# Binding the loops and strands of a BMC domain

A phenylalanine sits on a loop of our target, a BMC domain-containing protein, offering its aromatic ring to a 94-residue minibinder. Every structure and every effect on binding described here is computed, and none is measured.

The target sequence: MTSRAIGIIESSSVAMGFLIGDTMVKAANTELLLLRTICSGKFVALVGGEVAAVKSSVEAGIEAAAHTLIDSFVIPNVHESVFKAIKGACDFTKPDALGIVEAFSVASLIEGADAAVKAANIELIEIRLAMALGGKAYCTMTGSVSNVREAVEAAARIIGEKGLLVNSVVIPSPKPEIFKEII

The starting binder: SKEEALKKLAKELVKKIKKFVERKFGVKPSEENLEELEEAINKYLVNNALGMSKKEAIEKLEKNGEFISAFVDSYFGIPMTKAERKELFKELKN

Computed backbone of the complex, before any changes:
């Protein structure tokens, strides 16, 4: 089974963030998944690839971040649909139920989304990272009501064990206009 | 009770975090945000440190450093670095 890891660096400096991202992809054979500023002057760099390469990229990124380092993470064995949801490449079918999980951190949200898609037959629609104060993140998913409930519960458990769950919601029969706002 | 001991610890920790944030960053957190932080710390400690000594509970919280950073950032608007978080926990252990 070929599975990929995600490496994450959070920095307190936008300028250093660009250097961090460049350093990470030069240090090993990793794919840049996200390189963007977030509120309060934070910067997030995400890379994906084989776990050894991702570890090397993160180690190099930590060194580059120096005093601006907020946190670093390596998340192994991440489901492929998480990568697609981060990049915004997902198409979704007309849904039966809608699940939303919100977390205080990027890393915990990614772990939660991975747990959700592994726990039940759902489609991840979107992972939005660092859109609000404090670098909060959320993911949206769709599927049958029972599958969405199971997936949301799995994500909420993982995130909640860290104390980082903001909220989770299941909407069994959402009005179509709710989905138009997700696009 | 064990839960009351953790509730007292959470209140003590929030007072220290408030002083640290005011001194280090010049930000005065609102009472409502301090209450939310206290509740979040209390819930975390009850779920993860029940039955632990004060020192063990603080170490447990420190190992989940993302938690304090995320809340301080979310509610106070301060993206605390790893070095600043280490400094905070040195003070919390005193």
């Amino acid at each position: 089974m070929t599975s990929r890891a995600i490496g994450i660096i959070e920095s307190s400096s936008v300028a250093m963030g660009f250097l961090i991202g460049d350093t990470m992809v030069k240090a090993a054979n990793t794919e840049l998944l996200l390189l963007r500023t977030i509120c309060s002057g934070k910067f997030v760099a995400l890379v994906g690839g084989e776990v050894a390469a991702v570890k090397s990229s993160v180690e190099a990124g930590i060194e580059a971040a120096a005093h601006t380092l907020i946190d670093s993470f390596v998340i192994p064995n991440v489901h492929e649909s998480v990568f697609k949801a981060i990049k915004g490449a997902c198409d979704f079918t007309k849904p039966d139920a809608l699940g939303i999980v919100e977390a205080f951190s990027v890393a915990s949200l990614i772990e939660g989304a991975d747990a959700a898609v592994k726990a039940a037959n759902i489609e991840l629609i979107e992972i939005r990272l660092a859109m609000a104060l404090g670098g909060k993140a959320y993911c949206t998913m769709t599927g049958s009501v029972s599958n969405v409930r199971e997936a949301v519960e799995a994500a909420a458990r993982i995130i909640g064990e860290k104390g980082l769950l903001v909220n989770s919601v299941v909407i069994p029969s959402p009005k179509p206009e709710i989905f138009k706002e997700i696009i | 009770s064990k839960e009351e001991a953790l509730k007292k610890l959470a209140k003590e920790l929030v007072k220290k975090i408030k002083k640290f944030v005011e001194r280090k960053f010049g930000v005065k957190p609102s009472e409502e945000n301090l209450e939310e932080l206290e509740e979040a710390i209390n819930k975390y400690l009850v779920n993860n440190a029940l039955g632990m000594s004060k020192k063990e509970a603080i170490e447990k919280l420190e190992k989940n450093g993302e938690f304090i950073s995320a809340f301080v950032d979310s509610y106070f608007g301060i993206p605390m670095t790893k070095a600043e978080r280490k400094e905070l926990f040195k003070e919390l252990k005193n």

That ring is the target's Phe104, and the binder's fourth helix lies against it. Binder helix 2 meets the end of a target helix at Lys162, while binder helix 5 reaches the target's Leu69, Ile70 and Asp71. All mutations are in the binder, and each variant is built on the best design so far.

## Around Phe104 and Gly163

Asparagine 47, in helix 2, has no steady partner, while serine 74, in helix 4, rests on target Phe104. What happens to binding with asparagine 47 to leucine and serine 74 to histidine? It likely goes up, and both mutations are kept. His74 reaches target Lys136 as well as Phe104, and Leu47 grazes target Gly160 and Glu161, though binder Ala70 and Tyr75 leave Phe104. The added reach may explain the gain, but we cannot divide the credit.

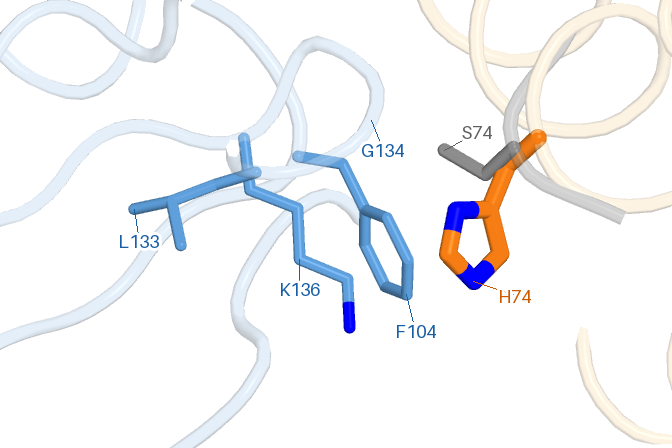
Serine 74 to histidine, with the old side chain gray, the new one orange, and target residues including Phe104 and Lys136 blue. Throughout, dashed lines are the polar contacts of just the one model drawn; the text follows the consensus of the predictions, so the two can differ.

Leu47 now brushes the target, and phenylalanine 67, in helix 4, covers target Gly163. Would the binder bind better or worse after leucine 47 to glutamate and phenylalanine 67 to serine? Far worse, by prediction. No reliable bound arrangement emerges. Serine probably cannot cover the backbone that glycine leaves exposed, and the new glutamate may repel target Glu161.

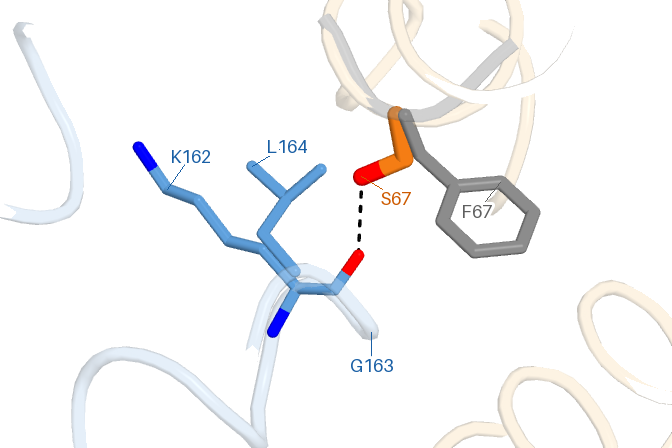
Phenylalanine 67 to serine, beside target Lys162, Gly163 and Leu164.

Asparagine 64, in a binder loop, touches target Lys162 and hydrogen-bonds to its backbone, next to where Phe67 lies. How does asparagine 64 to isoleucine with phenylalanine 67 to leucine stack up against the best design so far? Behind it in predicted binding. Ile64 still touches Lys162, and Leu67 meets target Gly163 and Leu164, but the hydrogen bond is gone. That loss, or the missing flat ring, may be responsible.

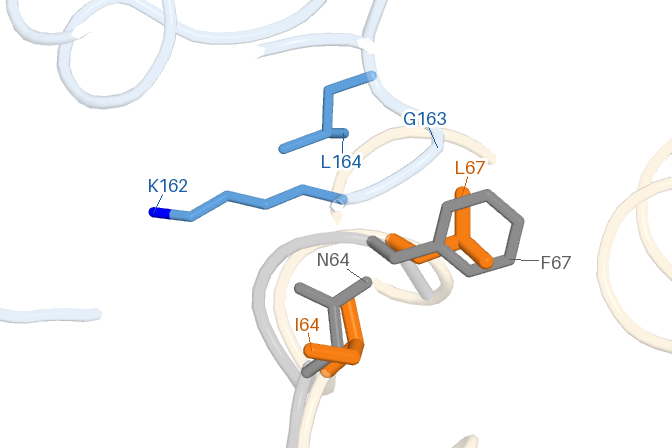
Asparagine 64 to isoleucine and phenylalanine 67 to leucine, with target Lys162, Gly163 and Leu164.

Phenylalanine 71, in helix 4, leans on target Phe104, and lysine 82, in helix 5, shares a backbone hydrogen bond with target Leu69. Is phenylalanine 71 to tyrosine with lysine 82 to leucine good or bad for binding? Good, as modelled, so both carry forward. The old contacts at these positions survive, while Tyr71 adds a hydrogen bond to the target's Gly163 backbone and Leu82 nestles against Leu69. Either addition could outweigh binder Arg85's lost bond to target Ile70.

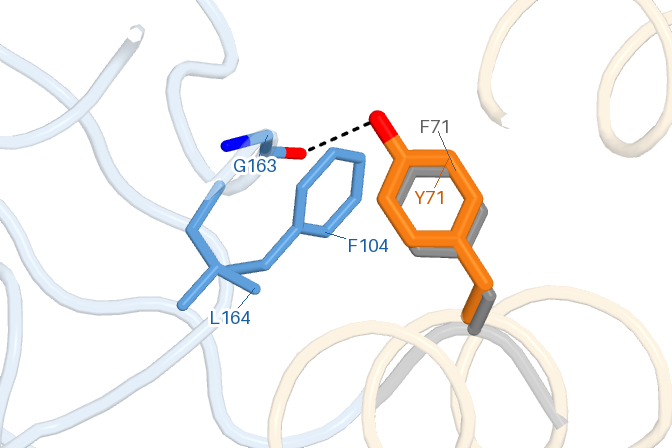
Phenylalanine 71 to tyrosine, near target Phe104, Gly163 and Leu164.

## Ser105 and Lys162

Glutamate 66, in helix 4, lies against target Phe73 and Leu164 and hydrogen-bonds to Ser105, while Leu47 now rests on target Glu161. Consider leucine 47 to methionine with glutamate 66 to isoleucine. Does it raise, lower or preserve binding? It is predicted to lower it. Met47 keeps the same partner, but Ile66 touches target Asp71 and Phe73, losing Ser105 and Leu164. Position 66 therefore looks the likelier cause.

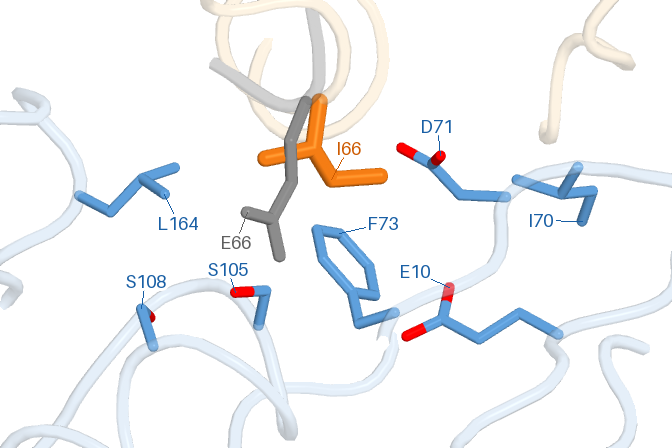
Glutamate 66 to isoleucine, among target Asp71, Phe73, Ser105 and Leu164.

Asn64 holds the backbone of target Lys162, whereas glycine 77, in another loop, makes no lasting contact. What happens with asparagine 64 to aspartate and glycine 77 to serine? Binding likely goes down. Asp64 loses touch with the target, and Ser77 only skims target Ser40. Asparagine can donate a hydrogen bond to a backbone carbonyl and aspartate cannot, which plausibly explains the drop.

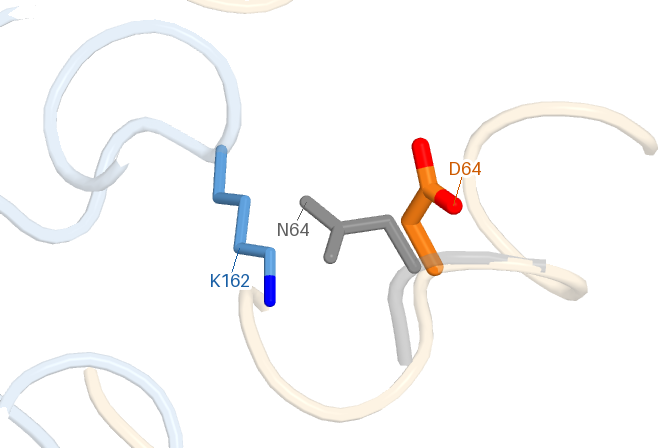
Asparagine 64 to aspartate, beside target Lys162.

Glu66 bonds to target Ser105, and Leu82 sits against target Leu69. Would binding be better or worse after glutamate 66 to methionine and leucine 82 to isoleucine? Much worse, the prediction says. Met66 spreads over target Asp71, Phe73, Ser105 and Leu164 without the hydrogen bond, suggesting that packing is a poor substitute. Ile82 keeps its contacts, though its different shape could also carry a cost.

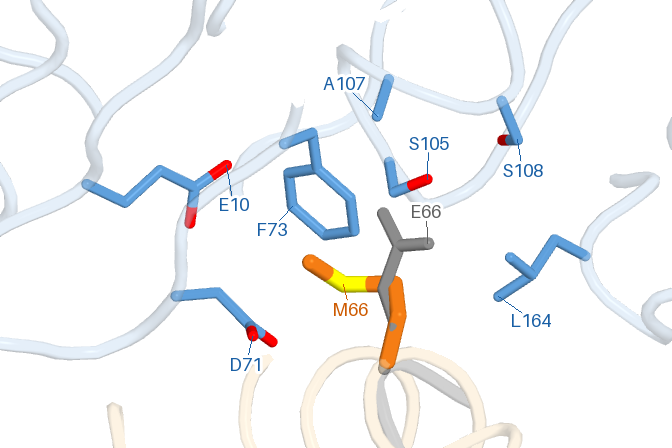
Glutamate 66 to methionine, among target Asp71, Phe73, Ser105 and Leu164.

In helix 2, glutamate 39 has no steady partner and tyrosine 44 lies on target Lys162. How does glutamate 39 to aspartate with tyrosine 44 to phenylalanine compare with the best design so far? It falls behind in computed binding. Phe44 still meets Lys162 and Asp39 gains no partner, so the contacts leave this result unexplained.

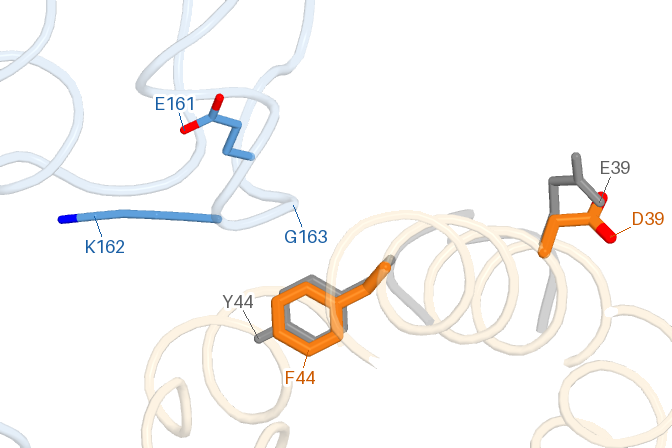
Tyrosine 44 to phenylalanine and glutamate 39 to aspartate, with target Glu161, Lys162 and Gly163.

## Glu161 and the surrounding loops

In the best design so far, asparagine 48 of helix 2 hydrogen-bonds to the backbone of target Glu161, and proline 79, in a loop, touches target Ser40 and Lys42. Is asparagine 48 to leucine with proline 79 to histidine good or bad? Very bad for predicted binding. Leu48 disengages, and although His79 bonds to the Ser40 backbone, binder Asp73 loses its own bond to Ser40. Either disruption could contribute.

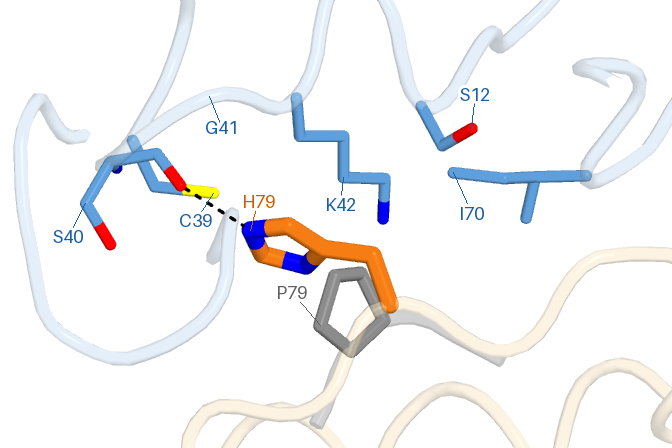
Proline 79 to histidine, near target Ser12, Ser40 and Lys42.

Asn48 and Asn64 bond to neighbouring stretches of target backbone, at Glu161 and Lys162. Consider asparagine 48 to serine with asparagine 64 to isoleucine. Does it raise, lower or preserve binding? It is expected to lower it sharply. Both hydrogen bonds vanish, and binder Leu47 slips off Glu161. Serine is probably too short to reach, and isoleucine, though still touching Lys162, has no polar group in its side chain.

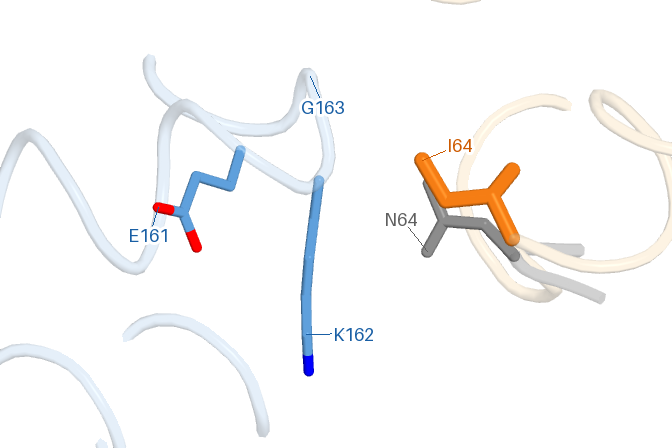
Asparagine 64 to isoleucine, beside target Glu161, Lys162 and Gly163.

Now take Asn48, bonded to target Glu161, together with Glu66, bonded to target Ser105. What happens with asparagine 48 to isoleucine and glutamate 66 to leucine? Binding likely falls a long way. Ile48 hardly reaches Glu161, and Leu66 stays on target Phe73 and Leu164 without bonding to Ser105. Binder Tyr44 and Arg85 gain bonds to the target backbone, but these apparently cannot replace the lost ones.

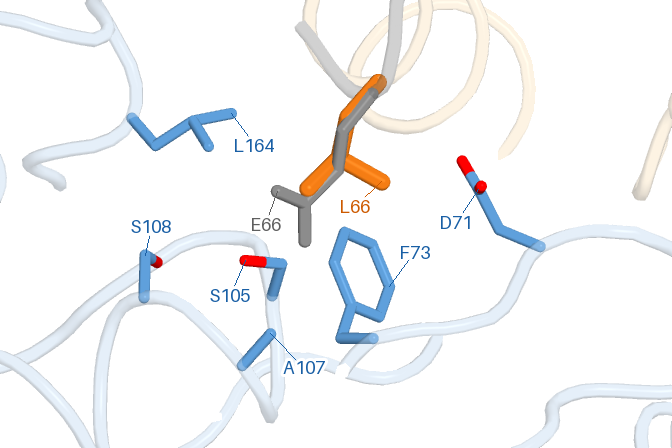
Glutamate 66 to leucine, among target Phe73, Ser105 and Leu164.

Side by side, Glu66 and Phe67 span target Phe73, Ser105, Leu164 and Gly163. Would the binder do better or worse after glutamate 66 to aspartate and phenylalanine 67 to valine? Worse, as computed. Asp66 reaches only Phe73, Val67 trades Gly163 for Leu164, and binder Asn64 lets go of target Lys162. Both replacements seem too short for the original contacts, even though aspartate keeps the charge.

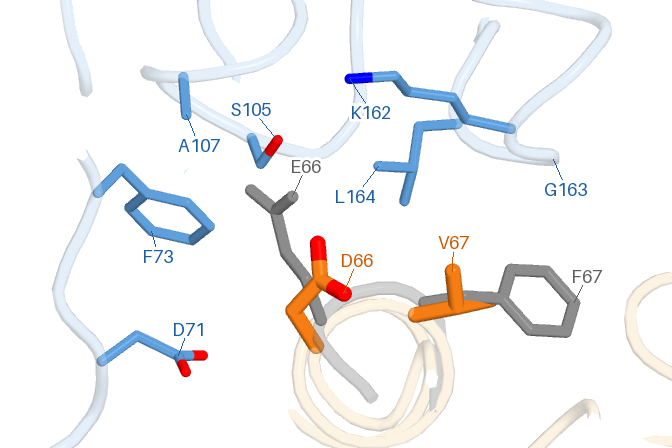
Glutamate 66 to aspartate and phenylalanine 67 to valine, with target Phe73, Ser105, Gly163 and Leu164.

## From Leu69 to Phe73

Phe67 covers target Gly163, and Leu82 holds target Leu69. Where does phenylalanine 67 to valine with leucine 82 to isoleucine stand against the best design so far? Far behind in predicted binding. Val67 again moves to target Leu164, Asn64 again disengages, and Leu47 leaves target Glu161. Ile82 retains its contacts, yet both variants carrying it fare very poorly. Its branch near the backbone may suit the helix less well, although neither variant isolates that effect.

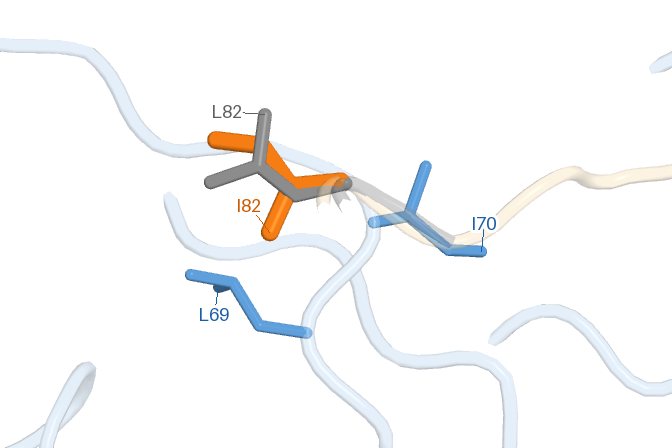
Leucine 82 to isoleucine, beside target Leu69 and Ile70.

Leu82 rests on target Leu69, and a turn along helix 5, arginine 85 forms a salt bridge with target Asp71. Is leucine 82 to phenylalanine with arginine 85 to glutamate good or bad for binding? Very bad, by prediction. The complex is too uncertain for us to read contacts. Glutamate would presumably repel Asp71, and the larger ring may crowd Leu69.

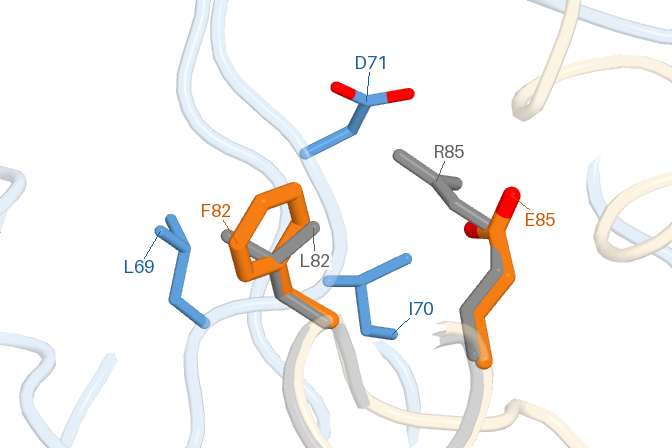
Leucine 82 to phenylalanine and arginine 85 to glutamate, with target Leu69, Ile70 and Asp71.

Return to Leu47, on target Glu161, and Glu66, on target Phe73, Leu164 and Ser105. Does leucine 47 to arginine with glutamate 66 to glutamine raise, lower or preserve binding? It lowers modelled binding. Yet Gln66 keeps those contacts, hydrogen bond included, and Arg47 adds a bond to the target's Gly160 backbone. The contacts offer no explanation, though the altered charge at either position might matter.

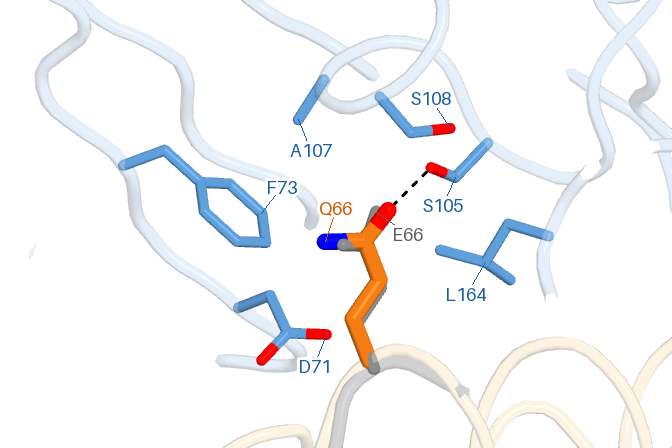
Glutamate 66 to glutamine, among target Phe73, Ser105 and Leu164.

## Lys42, Asp71 and Phe104

Aspartate 73, in helix 4, hydrogen-bonds to target Ser40 and forms a salt bridge with target Lys42, while Arg85 pairs with target Asp71. What happens with aspartate 73 to threonine and arginine 85 to histidine? Binding likely drops steeply. The binder can no longer be placed with confidence. Threonine is neutral and histidine mostly so, which makes the loss of both salt bridges a reasonable explanation.

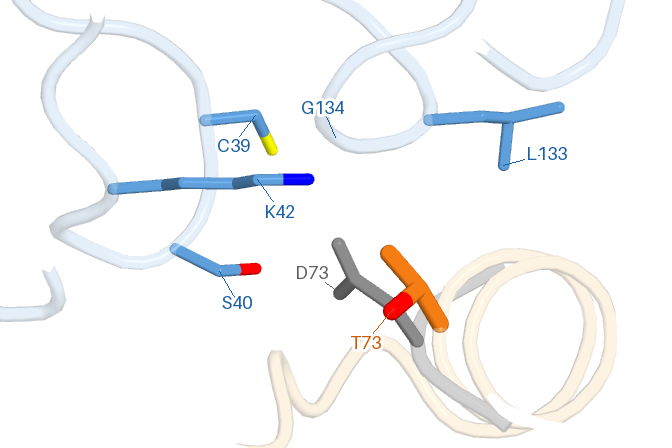
Aspartate 73 to threonine, near target Ser40, Lys42 and Gly134.

Lysine 7, in helix 1, has no steady target contact, while Tyr71 touches target Phe104 and bonds to the Gly163 backbone. Would binding be better or worse after lysine 7 to glutamate and tyrosine 71 to arginine? Better, as predicted, and both are kept. Arg71 makes the same contacts as tyrosine and Glu7 finds no partner, so the contacts do not account for the gain. Arginine's flat, positive tip may suit the aromatic ring, but an indirect effect of Glu7 remains possible.

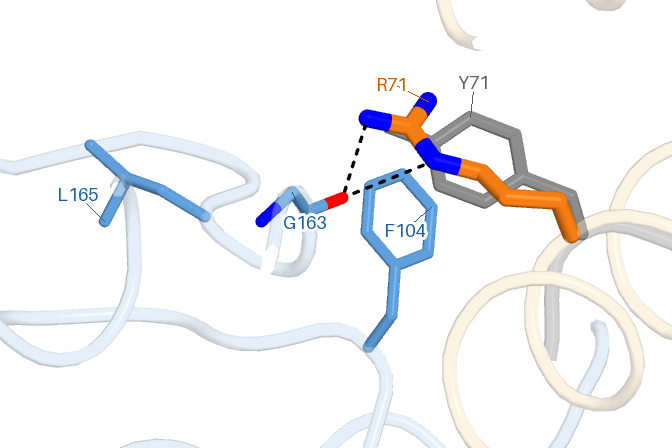
Tyrosine 71 to arginine, near target Phe104, Gly163 and Leu165.

## The whole interface

This last variant is the best overall, far ahead of the start in predicted binding. It carries Glu7, Leu47, Arg71, His74 and Leu82.

Its sequence: SKEEALEKLAKELVKKIKKFVERKFGVKPSEENLEELEEAINKYLVLNALGMSKKEAIEKLEKNGEFISARVDHYFGIPMTLAERKELFKELKN

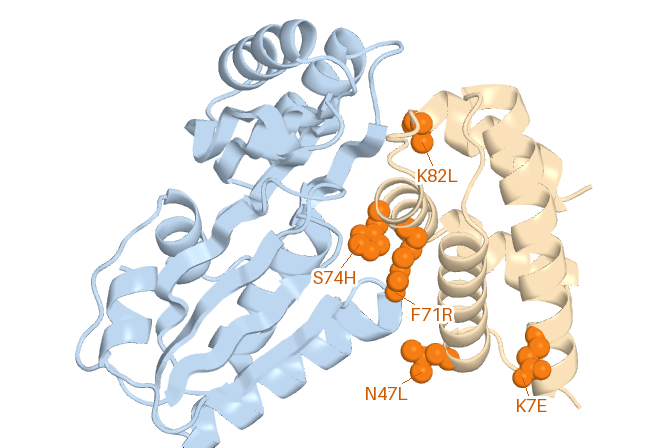
The final complex, with the target pale blue, the binder pale orange, and side chains that differ from the start as orange spheres.

So what does this target want? Because the mutations come in pairs, each preference is an inference. In binder helix 4, the predictions favor glutamate at 66 to reach target Ser105, phenylalanine at 67 over target Gly163, and histidine at 74 against target Phe104. At 71 they favor a side chain that both lies on Phe104 and bonds to the Gly163 backbone, as tyrosine and arginine do.

Around that helix, they favor asparagines at 48 and 64 to hold the target backbone, tyrosine at 44 on target Lys162, and leucines at 47 and 82 against target Glu161 and Leu69. Aspartate at 73 and arginine at 85 answer the charges of target Lys42 and Asp71. The changes to avoid, by these predictions, are trading hydrogen-bonding side chains for greasy ones, shortening 66 or 67, putting isoleucine at 82, and removing or reversing the paired charges.